How does a small protein cover an oily surface while also satisfying the charged and polar groups around it? That is the problem posed by this site on a TetR family transcriptional regulator from Bacillales. It is mostly helical and rich in hydrophobic side chains, with several arginines and a short loop among its polar features.

Target sequence: MKQSVKERIIETALDLFQQKGYHGVTIDEIVEKAKTSKGGFYHNFKSKDSLLYEIHDIFISHVLAETKQVYESYDSPILRLYNMLVSFTHVFDVYNRHITVFYDESAYLQDEYKDTIYQKRKEYRKLIERVIDDGKESKHFRSEISTSITTMAIIGLVNWTYKWYKSEGPLSMEEITAYFNDIVLRGIVTEVGLNEAKELQLIRLGENN

Starting binder sequence: MKKLTPKMIKDMKEIAKNFKEIKKALGDKGPSYETILLFGAAIEIYFPGPEDPKEYEKLLEELIKELKKELKKAKQ

Predicted starting complex, target first:
Amino acid sequence: MKQSVKERIIETALDLFQQKGYHGVTIDEIVEKAKTSKGGFYHNFKSKDSLLYEIHDIFISHVLAETKQVYESYDSPILRLYNMLVSFTHVFDVYNRHITVFYDESAYLQDEYKDTIYQKRKEYRKLIERVIDDGKESKHFRSEISTSITTMAIIGLVNWTYKWYKSEGPLSMEEITAYFNDIVLRGIVTEVGLNEAKELQLIRLGENN
Amino acid sequence: MKKLTPKMIKDMKEIAKNFKEIKKALGDKGPSYETILLFGAAIEIYFPGPEDPKEYEKLLEELIKELKKELKKAKQ
């Protein structure tokens, strides 16, 4: 399939931002490497700032959409949380360059764009909190756990992967996901929740006890 | 970058202290799943964390509460 001028600009910018940092990259450099012109650039983006925003928005919008899809596809809090973790790690594997820009270059977003991105991040976080709260209410997750801290823990485990994950490394993304799911579920479930997770074959790793 | 208030800095120091004390109490034992999750929470709160300063500080206080529970368990 043909790559549009807009797509070529985004792909080129992702590579350059990772290589040189946001401020080290010029529009002239982007258009040269994307094999387009300043006219082609400004047809698609108002500025380098709006290009940075679009890169952020692509990532967080996809993450949010996947999270909503999982929530709607399952009724069980156990299955929701498990499949959200699977979805998160797949998104991070596919959007590796977007993730790097999203976390490393976010300080350079202009204020007019920050609110939109932050609201999408908050919506994503609140959906996970709802899953945790629903599981506490149904007695699948322990009632004494902090919903907000547990949610931040889950997001933190997944997000930090971009700092160290290499496709050529000893662990596949599938294996990493299995470790994350095992740690998270074992850390929060009741005996009822643990039994459900085991019957669904969602817990395969960890200790014999 | 978020401007840290003196209270936020104090609470971040308390968090680090509690993690150190948990490690000391465990000795050669591995951390519980709960302790691993609290470490993940600390990372996400610190980088990038919520933008609202009140929400940020509330999370720091709550993390301290959870860490103190785990420290008590580790000492048993």

The binder has 76 residues and meets the target mainly through its second and third helices. Every residue numbered above 100 here belongs to the target. All structures and binding effects are computed, not measured, and may be mistaken. Each variant is built on the best design so far, the incumbent, and compared with it.

## Positions 44 and 48

What happens with Glu44→Phe/Pro48→Ala, both in the binder's second helix?

Result: The variant underperforms badly in silico. In the incumbent, Glu44 lies against the target's Met152, Ile155 and Gly156 and hydrogen-bonds to Asn159, while Pro48 meets Tyr103 and Arg121. The variant cannot be placed reliably, so its contacts are unknown. Phenylalanine cannot make that hydrogen bond, but neither swap can be blamed alone.

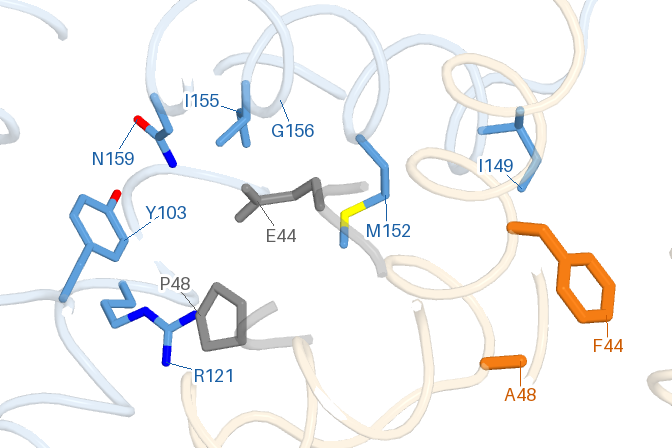
Glu44→Phe/Pro48→Ala laid onto the earlier pose near Tyr103, Arg121, Met152 and Asn159, with old side chains gray, new ones orange and target residues blue. Dashes in these pictures mark polar contacts in a single prediction; some don't hold up in repeat predictions, and the text doesn't count them.

## Position 49

How does Gly49→Arg fare in the loop after that helix?

Result: It is a poorer predicted binder. Glycine only grazes the target's Arg121. Arginine reaches Tyr103 but brings its positive charge close to Arg121, and repulsion is a plausible cost. Binder Glu55 gains a hydrogen bond to Tyr118, while Ala41 loses touch with Ile149 and Pro48 with Arg121.

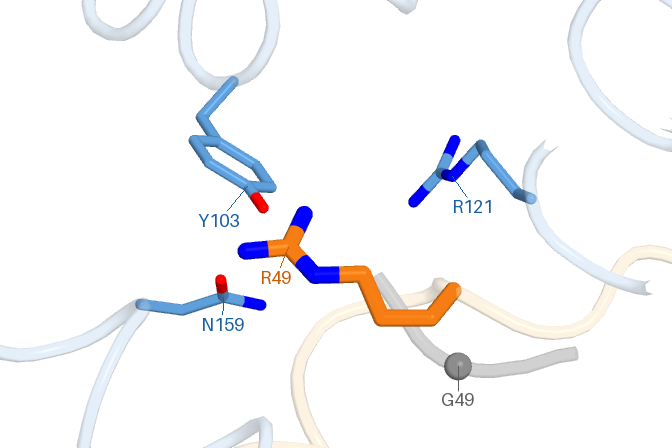
Gly49→Arg with the target's Tyr103, Arg121 and Asn159.

## Position 41

What does Ala41→Glu do in the second helix?

Result: Predicted binding is far poorer. Alanine nestles among the target's Ile149, Met152 and Ala153, and with glutamate no dependable pose emerges. The likely reason is that this snug, nonpolar spot offers neither room for a longer side chain nor a partner for its charge.

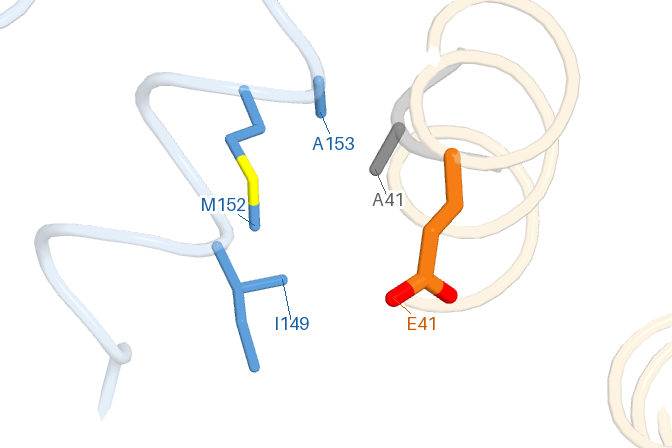
Ala41→Glu with the target's Ile149, Met152 and Ala153.

## Position 34

What comes of Glu34→Tyr, earlier in the same helix?

Result: This variant outperforms the starting design in silico and becomes the incumbent. Glutamate forms a salt bridge with Arg142 in the target's loop. Tyrosine instead rests on Ile145 and hydrogen-bonds to the backbone of Ser146. Covering a hydrophobic side chain while keeping a polar link seems to be worth more than the salt bridge. Binder Lys69 also gains a hydrogen bond to the backbone of Glu144, though Pro48 loses its packing against Arg121.

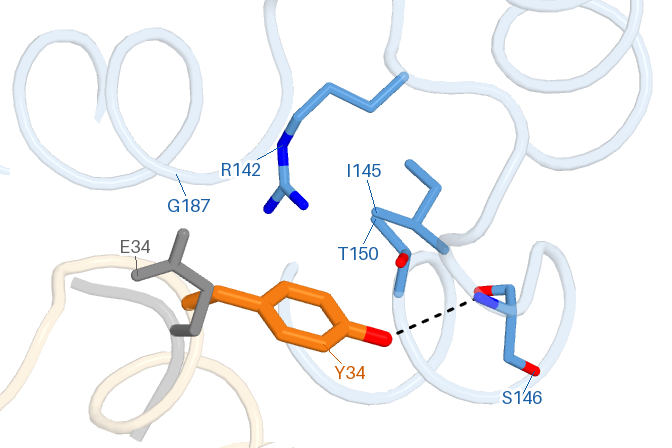
Glu34→Tyr with the target's Arg142, Ile145 and Ser146.

## Position 66

What is the effect of Glu66→Lys in the third helix?

Result: The charge reversal underperforms in silico. Both side chains touch the target's Ser146. The new lysine also hydrogen-bonds to the backbone of Glu144, but binder Lys69 loses its own bond there. One link thus replaces another, and having two positive charges about a helical turn apart may be the drawback.

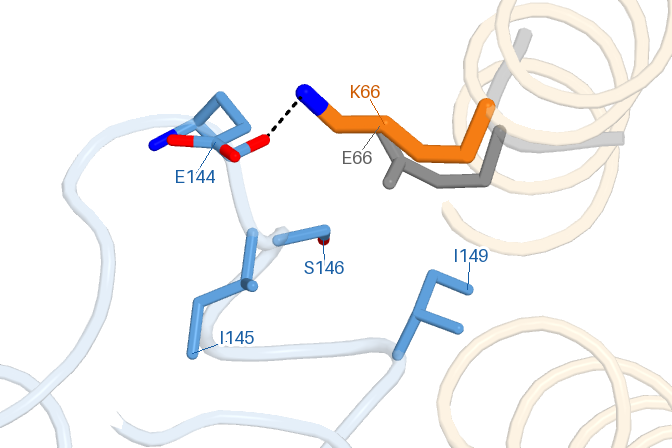
Glu66→Lys with the target's Glu144, Ile145, Ser146 and Ile149.

## Position 18

How does the design respond to Asn18→Leu in the first helix?

Result: Predicted binding is essentially unchanged, and the incumbent stays. Neither residue makes lasting contact with the target, which fits the indifference. A hydrogen bond appears between binder Glu66 and the backbone of Ser146, without evident benefit.

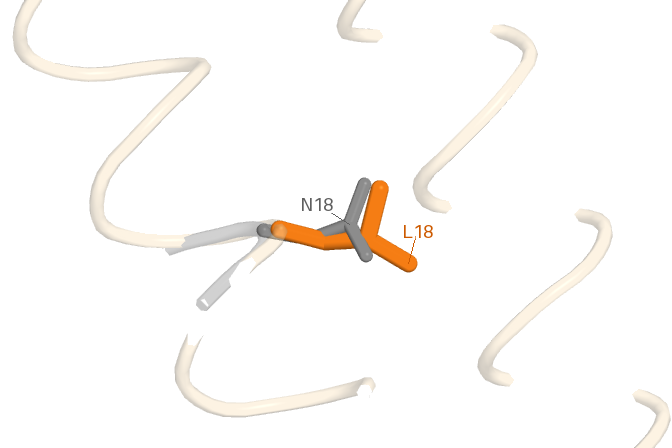
Asn18→Leu, with no target residue near enough to be drawn.

## Position 63

What follows from Leu63→Ala in the third helix?

Result: The variant is a much poorer predicted binder. Leucine presses against the target's Ile149, which alanine scarcely reaches. Shortening the side chain probably leaves a gap in the hydrophobic contact, and may also loosen the binder's own helix packing.

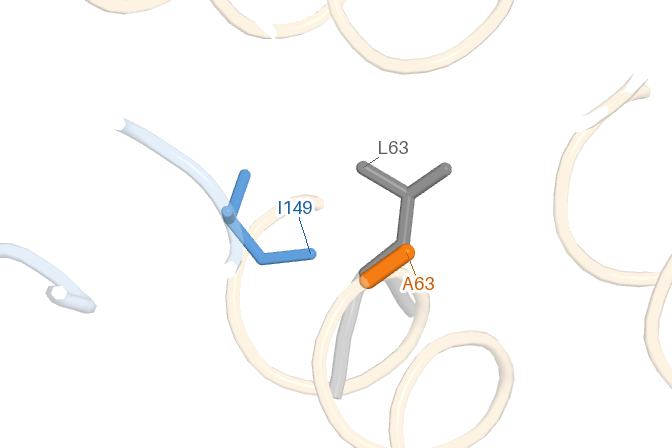
Leu63→Ala with the target's Ile149.

## Position 44

How does Glu44→Trp compare with the incumbent?

Result: It underperforms in silico. Tryptophan still covers the target's Met152, Ile155 and Gly156, but the hydrogen bond to Asn159 is gone. Binder Ala41 loses Ile149, Ile45 loses Met152, and Lys69 loses its bond to Glu144. The missing polar link probably matters, and the bulky ring may also disturb the neighboring fit.

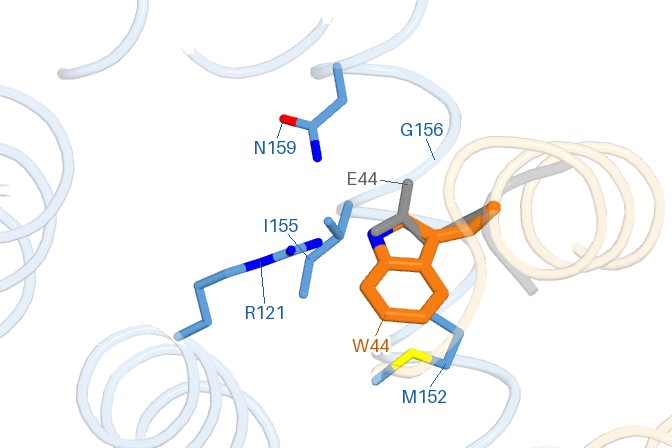
Glu44→Trp with the target's Met152, Ile155, Gly156 and Asn159.

## Position 33

What does Tyr33→Ile bring to the second helix?

Result: It yields a poorer predicted binder. Isoleucine keeps tyrosine's contacts with the target's Ile183 and Arg186 and adds Gly187. Salt bridges also form from binder Glu44 to Arg121 and from Glu51 to Arg125, while Glu51 leaves Tyr118. These contacts do not explain the decline, though a broad ring may cover this surface better than a branched chain.

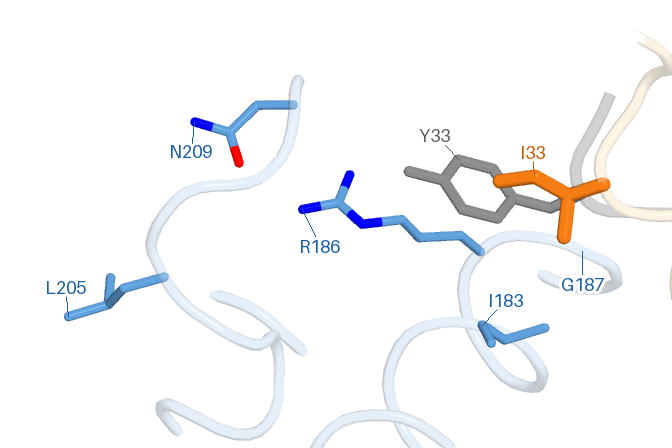
Tyr33→Ile with the target's Ile183, Arg186 and Gly187.

## Positions 44 and 59

What happens when the second and third helices change together, with Glu44→Thr/Leu59→Arg?

Result: The pair underperforms by a wide margin in silico. Threonine hydrogen-bonds to the backbone of the target's Met152 and Gly156, replacing glutamate's packing and its bond to Asn159. Arginine keeps leucine's contact with Met152 but sits near the like-charged Arg125.

The whole binder shifts. Pro50 now meets Phe102 and Ser106, and Glu51 trades Tyr118 for a salt bridge with Arg121, while Ala41 loses Ile149 and Glu62 its packing on Ser146. Either swap, or both, could be responsible.

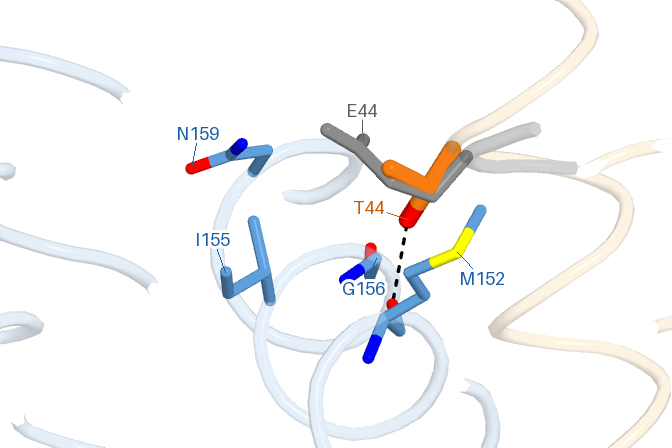
Glu44→Thr with the target's Met152, Ile155, Gly156 and Asn159.

## Position 62

How does Glu62→Tyr fare in the third helix?

Result: Predicted binding is much poorer. Glutamate hydrogen-bonds to the target's Ser146 and lies against both it and Ile149. Tyrosine touches Ser148 and Ile149 but abandons Ser146, and a new salt bridge from binder Glu44 to Arg121 does not compensate. The serine hydrogen bond therefore appears valuable.

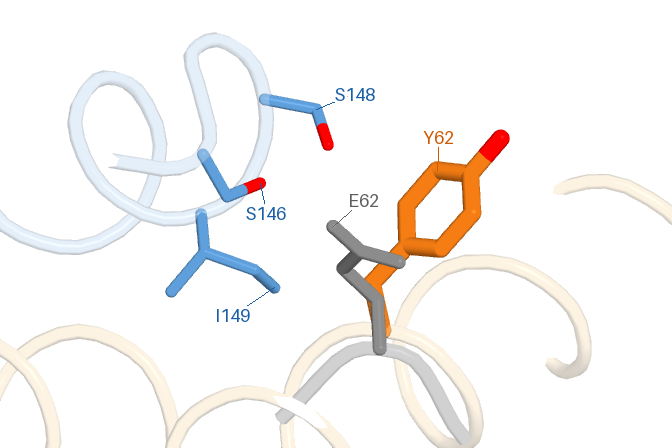
Glu62→Tyr with the target's Ser146, Ser148 and Ile149.

## Position 51

What is the effect of Glu51→Asp in the loop between the second and third helices?

Result: The variant performs about level with the incumbent in silico and is not kept. Glutamate leans on the target's Tyr118, whereas the shorter aspartate only brushes Tyr118 and Arg121. The backbone of binder Phe47 gains a hydrogen bond to Trp160. The changes may cancel, or the Tyr118 contact may count for little.

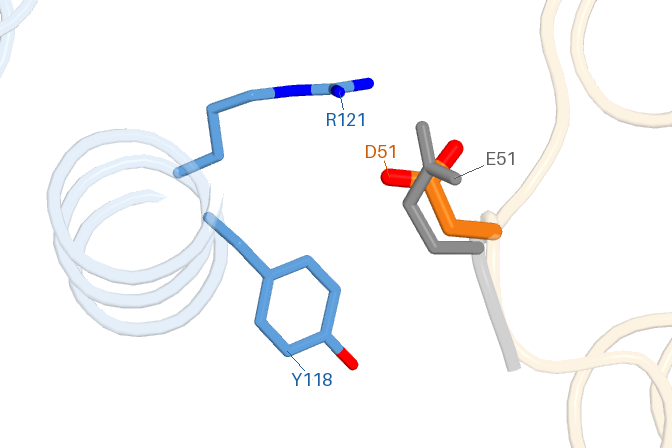
Glu51→Asp with the target's Tyr118 and Arg121.

## Position 44

What comes of Glu44→Leu?

Result: This is a far poorer predicted binder. Leucine touches the target's Met152 and Gly156 but misses Ile155 and cannot hydrogen-bond to Asn159. Binder Ile45 also loses Met152. As with tryptophan, a hydrophobic side chain falls short, suggesting that the position needs both reach across the nonpolar surface and a polar tip.

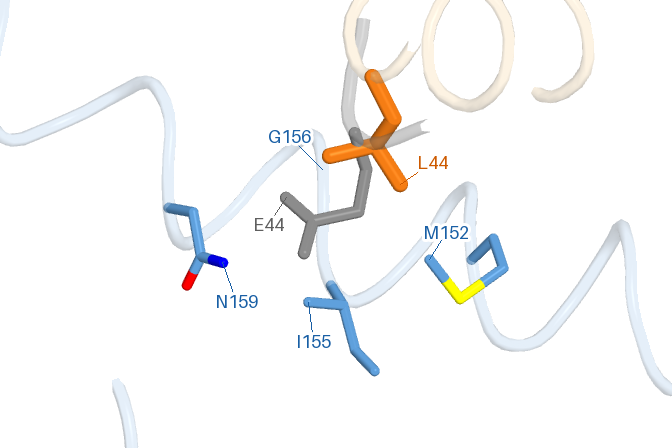
Glu44→Leu with the target's Met152, Ile155, Gly156 and Asn159.

## Position 40

What does Gly40→Ala do in the second helix?

Result: It outperforms the incumbent in silico and is carried forward alongside Tyr34. Glycine hardly meets the target's Ala153, while alanine's methyl group settles against both Ala153 and Leu157. It probably fills a small hydrophobic gap, and alanine also favors a helix more than glycine does.

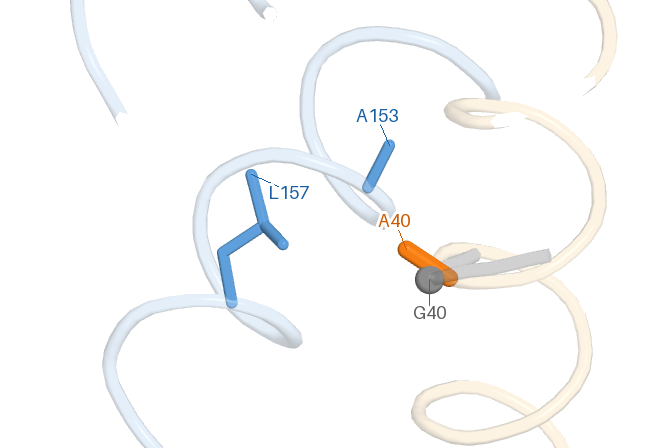
Gly40→Ala with the target's Ala153 and Leu157.

## Positions 29 and 48

How does the design respond to Lys29→Arg/Pro48→Asn, in a loop and at the end of the second helix respectively?

Result: The variant is a better predicted binder, and both swaps are kept. Position 29 has no persistent target contact either way. Pro48 only skims the target's Arg121, whereas Asn48 rests on Tyr103 and hydrogen-bonds to Arg121 through its backbone. Binder Glu55 also gains a salt bridge with Lys122. The contacts point toward position 48, but neither swap is tested alone.

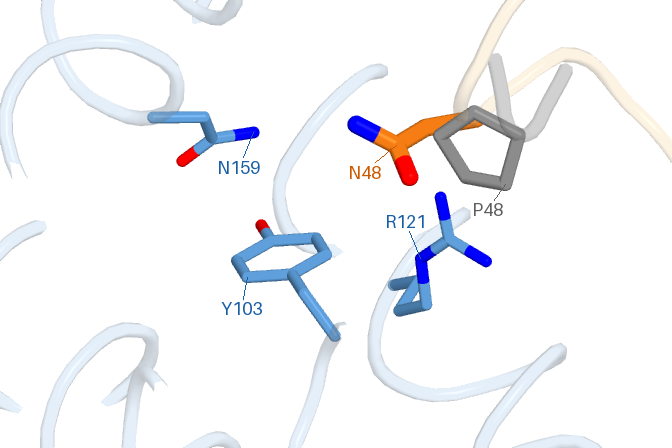
Pro48→Asn with the target's Tyr103, Arg121 and Asn159.

## What the target wants

The best design overall carries Lys29→Arg/Glu34→Tyr/Gly40→Ala/Pro48→Asn. It far outperforms the start in silico, and its interface is modelled with confidence.

Final binder sequence: MKKLTPKMIKDMKEIAKNFKEIKKALGDRGPSYYTILLFAAAIEIYFNGPEDPKEYEKLLEELIKELKKELKKAKQ

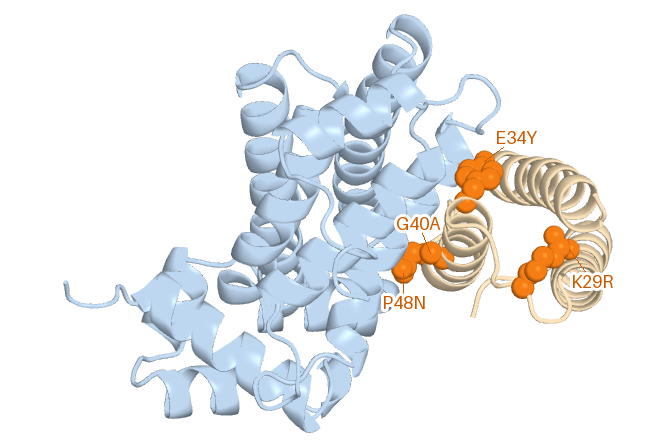
The final complex, with the target pale blue, the binder pale orange and side chains that differ from the start shown as orange spheres.

The predictions favor a closely fitted hydrophobic center. That means small alanines at binder positions 40 and 41, around the target's Ala153, and a full-length leucine at 63 against Ile149. Leu37 covers Ala153, Ile183, Val184 and Gly187, Ile45 and Leu59 meet Met152, and Ile43 and Phe47 meet Trp160, although none of these is tested alone.

Around that center, they favor side chains that combine packing with a hydrogen bond: Tyr34 at Ile145 and Ser146, Glu44 reaching Asn159, and Glu62 at Ser146. Tyrosine is preferred to isoleucine at 33, and glutamate to lysine at 66. Asn48 beside Tyr103 and Arg121 is supported only in combination with Arg29, while the swaps at 18 and 51 make little difference.

The predictions argue against putting glutamate at 41, shrinking Leu63, or replacing Glu44 or Glu62 with side chains that lose their hydrogen bonds. They also suggest caution with positive charge near the target's Arg121 and Arg125.